The target was a rubredoxin from Actinomycetota, possibly a single domain of a larger protein. Rubredoxins are small electron carriers that hold an iron atom between cysteine side chains.

Target sequence: MKILIATEETQADPATELWVCEVCEDVYDPQLGDPDGGIPPGTAFQDIPDDWVCPVCGARKKEFRKLRPGEEYQDVSEDLVTGELG

The starting binder was a helical minibinder of 92 residues: SKHLSPERRRMLTILITKLIRKTRKRILAIISYVKRQGKATARNKEKLTELLPRMLRLFPNLKKVAPPYIIPIIRKEVTTTTIMVLAILAQN

The site on the target centred on two neighbouring cysteine-bearing segments. One ran from the E22–C24 loop into a short strand carrying the acidic E25 and D26, and the other was the largely nonpolar V53–G58 loop. The first two helices of the starting binder lay across both and extended along the target's acidic C-terminal stretch, from D75 to L85.

All structures and binding outcomes described here are computed predictions, with no affinity measurement behind them. Each candidate carried one substitution in the binder and was compared with the running best, which was initially the starting design.

## Candidate 1: R26N

Binder R26, in the first helix, lay against target V23, C24 and E25 and formed a salt bridge with E25. Applied to this binder, R26N yielded a looser predicted binder of the target. The variant could not be placed with confidence, so its contacts were unknown. Asparagine is short and neutral, and the loss of both reach and charge opposite E25 was the likely cause.

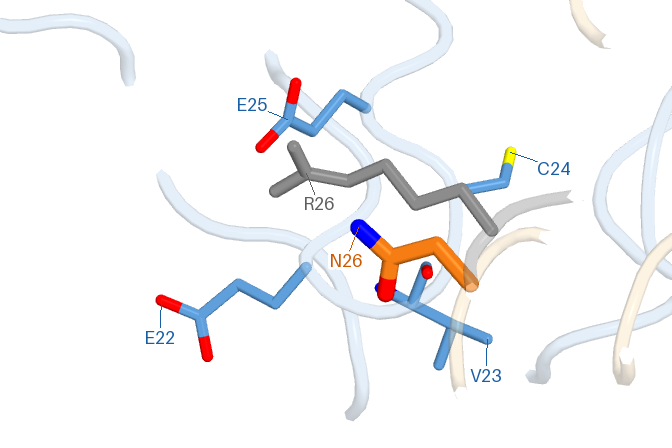
R26N beside target E22, V23, C24 and E25, with the old side chain in gray, the new one in orange and target residues in blue. Throughout, dashed lines are the polar contacts of just the one model drawn; only those that persist from model to model count as bonds in the text.

## Candidate 2: I30E

One helical turn further on, binder I30 rested on target C24 and V56, spanning the two cysteine-bearing segments. The predicted affinity class for I30E was severely compromised, and no reliable bound arrangement emerged. Burying a carboxylate against nonpolar side chains costs hydration, and the nearby acidic residues of the target probably added repulsion.

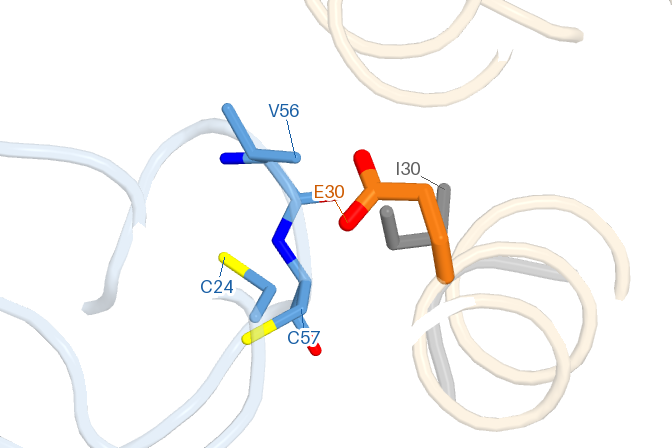
I30E laid onto the earlier design's pose, with target C24, V56 and C57.

## Candidate 3: I30R

I30R placed a positive charge at the same contact with target C24 and V56. The modelled grip of this variant loosened sharply, again without a dependable pose. Since both charges fared badly, the position appeared to need compact nonpolar packing, however acidic the surrounding target surface was.

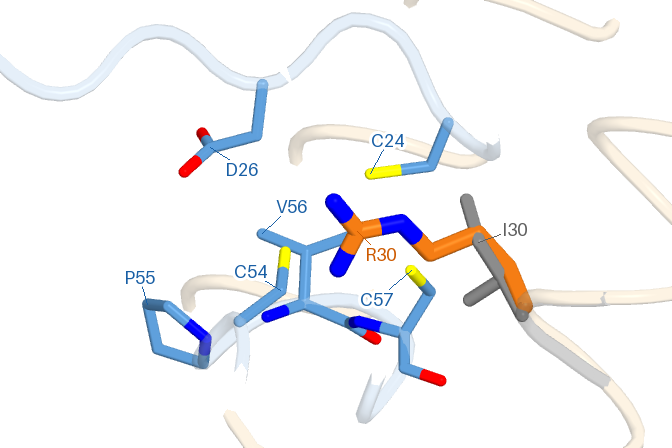
I30R laid onto the earlier design's pose, near target C24, D26 and C54 to C57.

## Candidate 4: K47E

Binder K47, in the second helix, hydrogen-bonded to the backbone of target E25 and lay against D26 and V56. K47E yielded a much looser binder in the prediction, with no trustworthy placement on the target. Glutamate cannot donate a hydrogen bond to a backbone carbonyl as lysine can, and it would have brought negative charge close to E25 and D26.

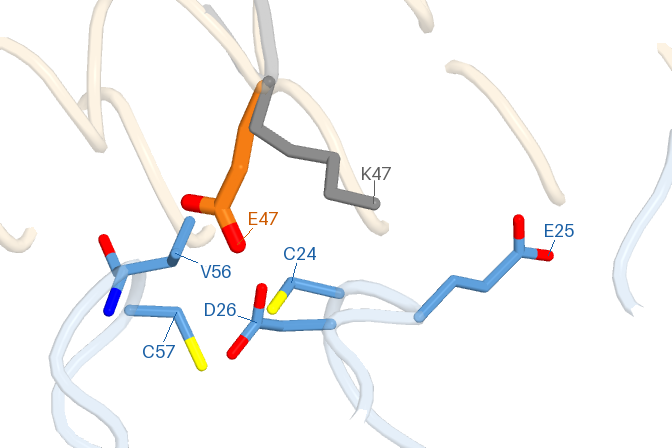
K47E laid onto the earlier design's pose, with target C24, E25, D26, V56 and C57.

## Candidate 5: K47N

K47N put a neutral amide in place of the lysine that reached target E25, D26 and V56. Its computed affinity class was compromised, though less than with glutamate, and its pose remained uncertain. Asparagine can donate hydrogen bonds but was probably too short to make this one. Taken together, the two variants suggested that losing the long cation was costly and that reversing its charge cost more.

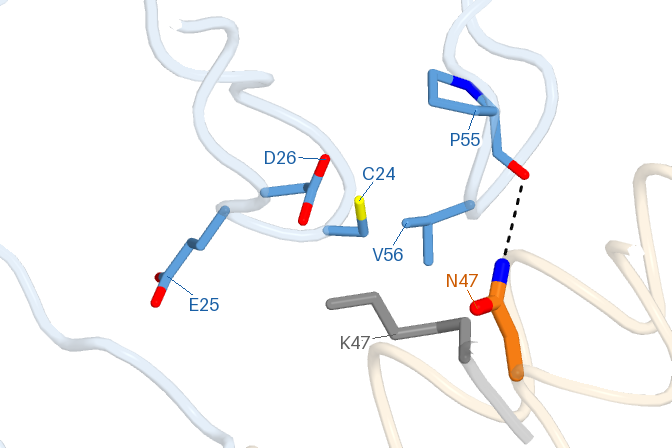
K47N with target C24, E25, D26, P55 and V56.

## Candidate 6: R26P

R26P replaced the binder arginine that covered target V23 and C24 and paired with E25. The predicted grip on the target loosened, and the complex could not be modelled with confidence. Proline offers no charge to E25 and tends to distort a helix, and either effect could have contributed.

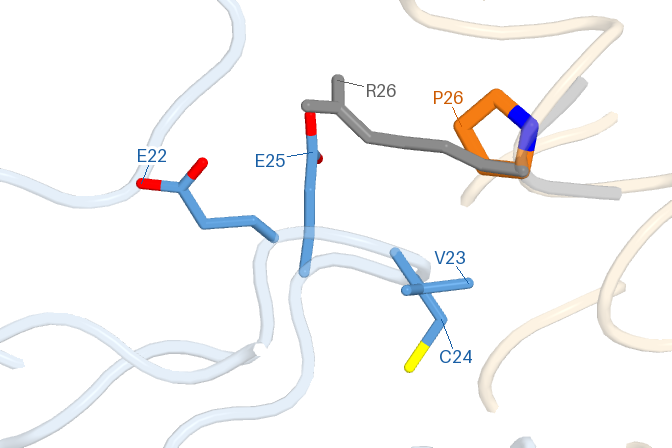
R26P laid onto the earlier design's pose, with target E22 to E25.

## Candidate 7: N44Q

Binder N44, in the second helix, made a hydrogen bond to the backbone of target V56. N44Q, which lengthened the side chain by one methylene, yielded a far tighter predicted binder and became the running best.

Q44 kept the hydrogen bond and also packed against V56, while neighbouring binder R43 gained a hydrogen bond to the backbone of target V27. The extra carbon probably let the amide reach its partner while covering more of the valine, and may have helped R43 settle into place.

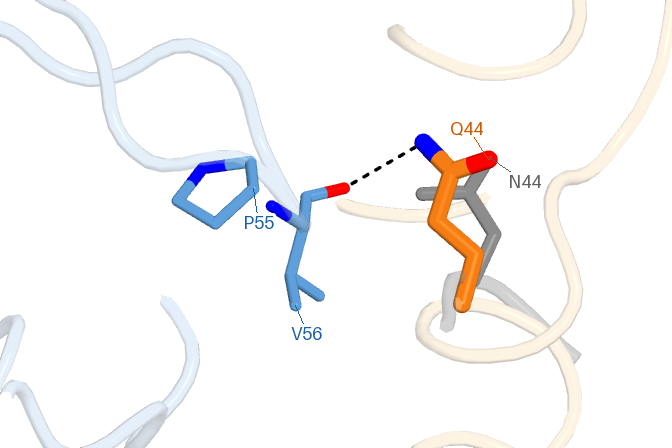
N44Q beside target P55 and V56.

## Candidate 8: A29G

In the running best, now carrying N44Q, binder A29 only grazed target V23 and C57. The predicted affinity class for A29G was nevertheless severely compromised. G29 made no persistent contact with the target, but so small a loss hardly explained the size of the effect. Glycine favors helices much less than alanine does, so it may have unsettled the turn between binder R26 and I30.

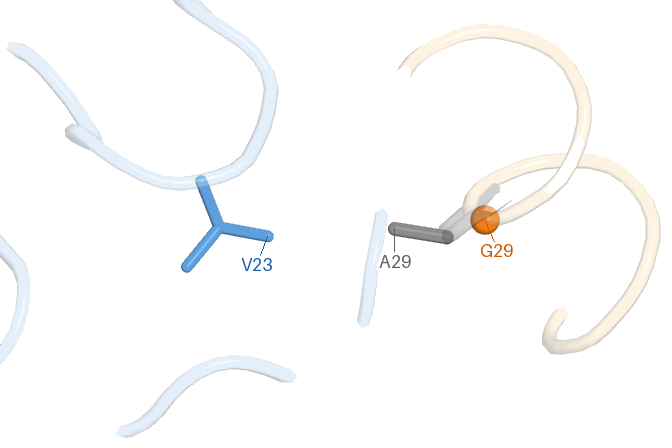
A29G near target V23.

## Candidate 9: R26E

In the N44Q background, binder R26 packed against target C24 and E25, formed a salt bridge with E25 and hydrogen-bonded to Y73. The computed grip of the R26E variant loosened greatly.

E26 still lay against C24 and E25, but now set one negative charge beside another, and the binder shifted. Binder K22 took up a salt bridge with E25 and binder E50 met target Q74, while binder R8 and L12 lost target E84 and binder I16 lost V81. Repulsion probably drove the rearrangement, and the replacement salt bridge did not appear to compensate.

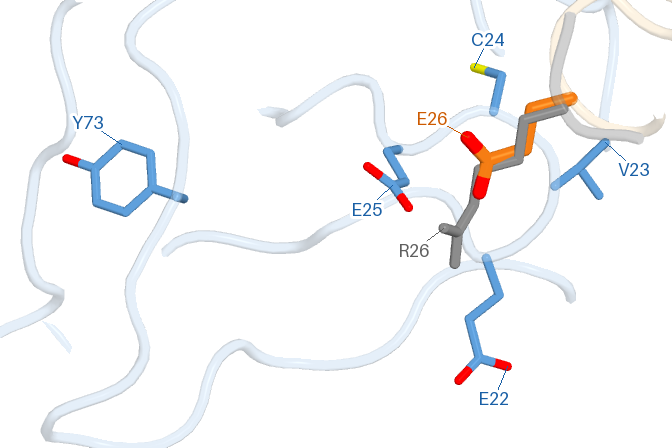
R26E with target E22 to E25 and Y73.

## Candidate 10: Y33L

Binder Y33, in the first helix, lay over target V56, C57 and G58. Y33L was predicted to yield a much looser binder, and no convincing pose was found. Hydrophobicity alone therefore seemed insufficient. A flat ring can cover the backbone exposed around a glycine, which the shorter, branched leucine would do poorly.

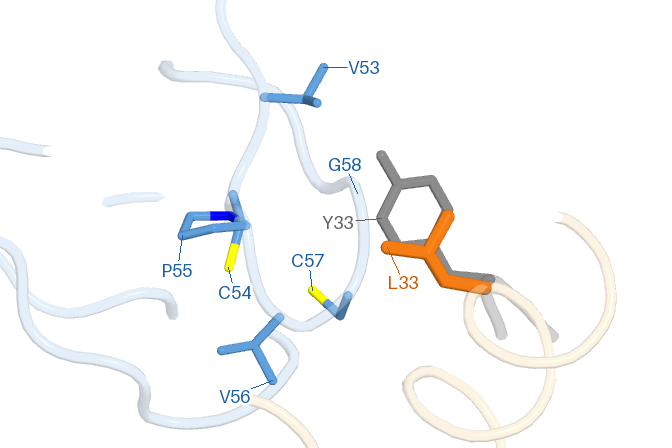
Y33L beside the target loop from V53 to G58.

## Candidate 11: L19K

Binder L19, earlier in the first helix, rested on target S77 in the C-terminal stretch. The modelled affinity class for L19K was compromised.

K19 formed a salt bridge with target D75, hydrogen-bonded to S77 and packed against S77 and E78, while binder L12 lost its contact with target E84. The richer contacts did not account for the outcome. Exposed polar interactions may have repaid little of their desolvation cost, or leucine may have helped hold the binder's helices together.

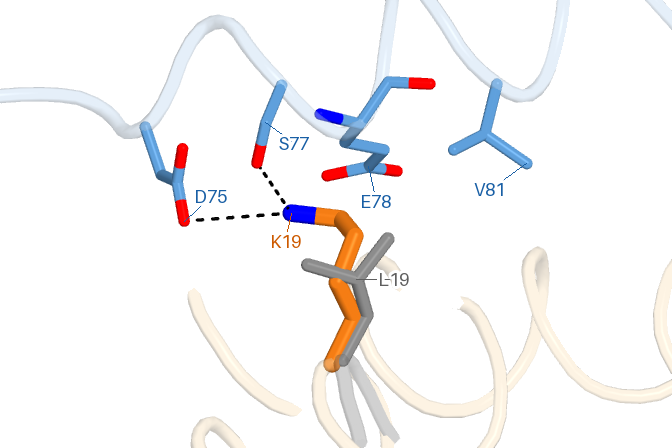
L19K with target D75, S77, E78 and V81.

## Candidate 12: K47E

K47E was tried again, this time alongside N44Q, with binder K47 still bonded to the backbone of target E25 and lying against D26 and V56. The predicted grip loosened sharply, and once more the binder had no well-defined position. The gain from Q44 apparently could not offset a lost hydrogen bond and an added negative charge beside the acidic strand.

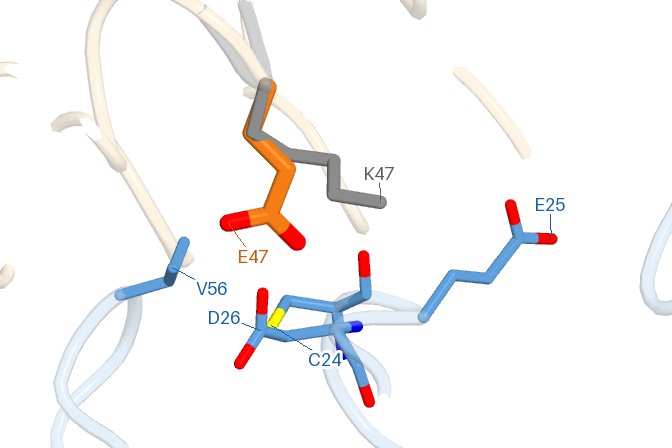
K47E in the N44Q background, laid onto the earlier design's pose, with target C24, E25, D26 and V56.

## Candidate 13: Y33H

Y33H put a smaller, more polar ring in place of the tyrosine covering target V56, C57 and G58. It yielded a looser predicted binder, though the loss was milder than with leucine. H33 stayed against C57 and G58 but no longer reached V56. This fitted the idea that a flat ring suited the loop and that a larger one was needed to span it.

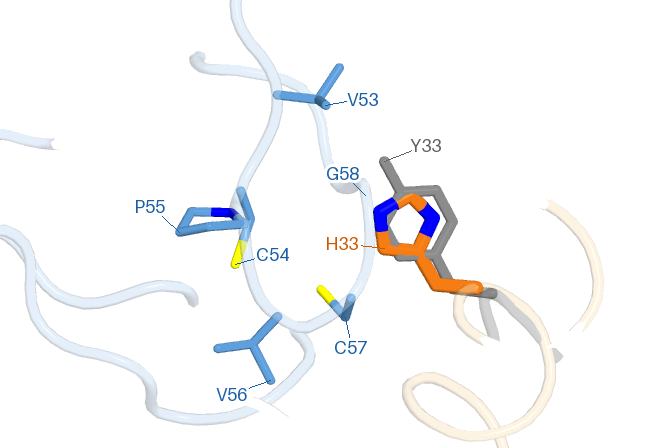
Y33H beside the target loop from V53 to G58.

## Candidate 14: I88V

Binder I88, in the third helix, had no lasting contact with the target. The predicted affinity class for I88V was essentially unaltered, and the running best was kept. V88 also stayed clear of the target, so removing a methyl group here probably left the interface undisturbed.

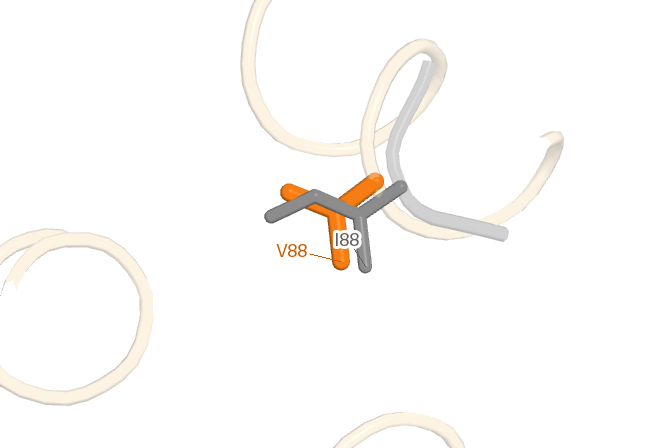
I88V, with no target residue close enough to be drawn.

## Candidate 15: R26K

R26K kept the positive charge of the binder arginine that packed on target C24 and E25, paired with E25 and bonded to Y73. The modelled grip on the target tightened, and this variant, carrying both R26K and N44Q, became the running best.

K26 preserved the packing and the salt bridge but gave up the hydrogen bond to Y73, which was evidently dispensable. Together with the asparagine, proline and glutamate variants, this pointed to a long cation as the requirement. The contacts did not show why lysine outdid arginine, although its smaller tip may have fitted more easily.

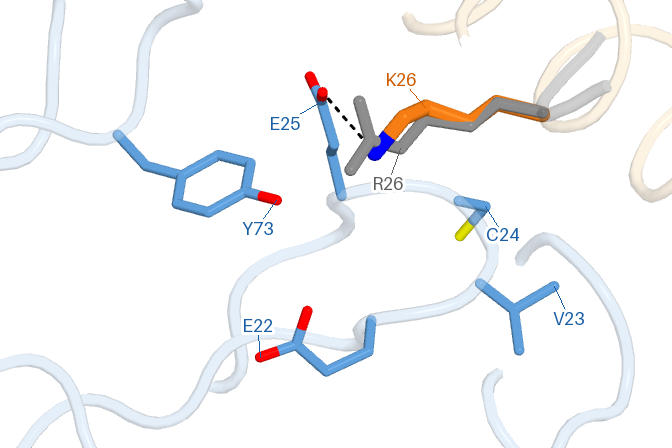
R26K with target E22 to E25 and Y73.

## Candidate 16: R8L

Binder R8, near the start of the first helix, formed a salt bridge with target E84. Applied to the running best, R8L yielded a tighter predicted binder and was carried forward.

L8 had no stable contact with the target, and the pose shifted. Binder E50 came against target Q74, while binder L12, R57 and N61 lost their contacts with target E84, E78 and V81, respectively. These changes did not directly explain the gain. Releasing the distal C-terminal stretch may have let the binder sit better on the cysteine loops.

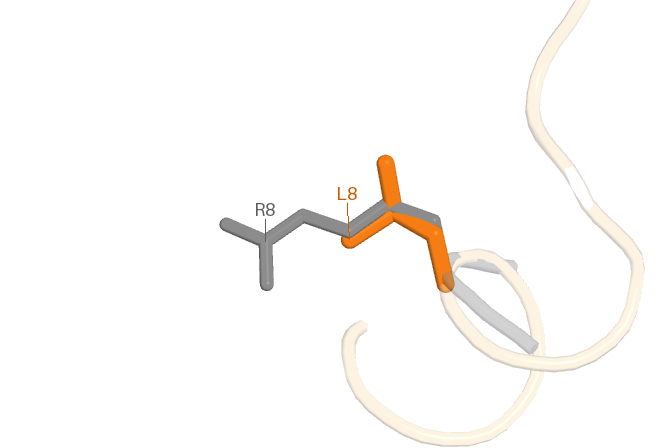
R8L, with the old binder laid onto the new pose and no target residue close enough to be drawn.

## The overall best

The best design was candidate 16, which combined R8L, R26K and N44Q. It was predicted to bind far better than the starting design, and its interface was modelled with confidence.

Final sequence: SKHLSPELRRMLTILITKLIRKTRKKILAIISYVKRQGKATARQKEKLTELLPRMLRLFPNLKKVAPPYIIPIIRKEVTTTTIMVLAILAQN

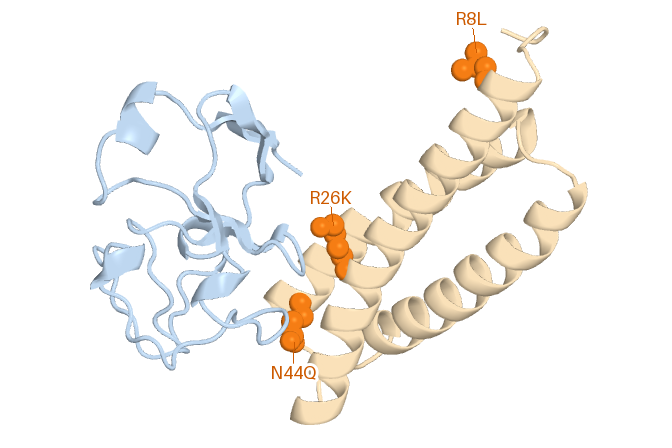
The whole final complex, with the target in pale blue, the binder in pale orange and the side chains that differ from the start as orange spheres.

## What the target wants

The predictions favored a compact interface around target C24, E25 and V56. Its nonpolar part needed a hydrophobic side chain at binder position 30, where isoleucine spanned C24 and V56, and a large flat ring at 33, where tyrosine covered V56 to G58. At 44, glutamine was preferred to asparagine, both bonding to the backbone of V56 and packing against that residue.

Along the acidic strand, the predictions favored long, positively charged side chains. Binder K26 paired with target E25 and, in the final complex, also bonded to the backbone of E22, while binder K47 bonded to the backbone of E25. Binder R43 paired with target D26 and bonded to the V27 backbone, and binder R54 paired with E25. At the edge, binder E46 touched target V76, and binder E50 touched Q74 while sitting close to the like charge of E25. Positions 43, 46, 50 and 54 were never varied, so their roles rested on modelled contacts alone.

The predictions argued against acidic or short neutral residues at binder positions 26 and 47, proline at 26, either charge at 30, leucine or histidine at 33, and glycine at 29. They also gave little reason to pursue salt bridges along the target's C-terminal stretch, since predicted binding weakened when one was added from position 19 and strengthened when the one from position 8 was removed.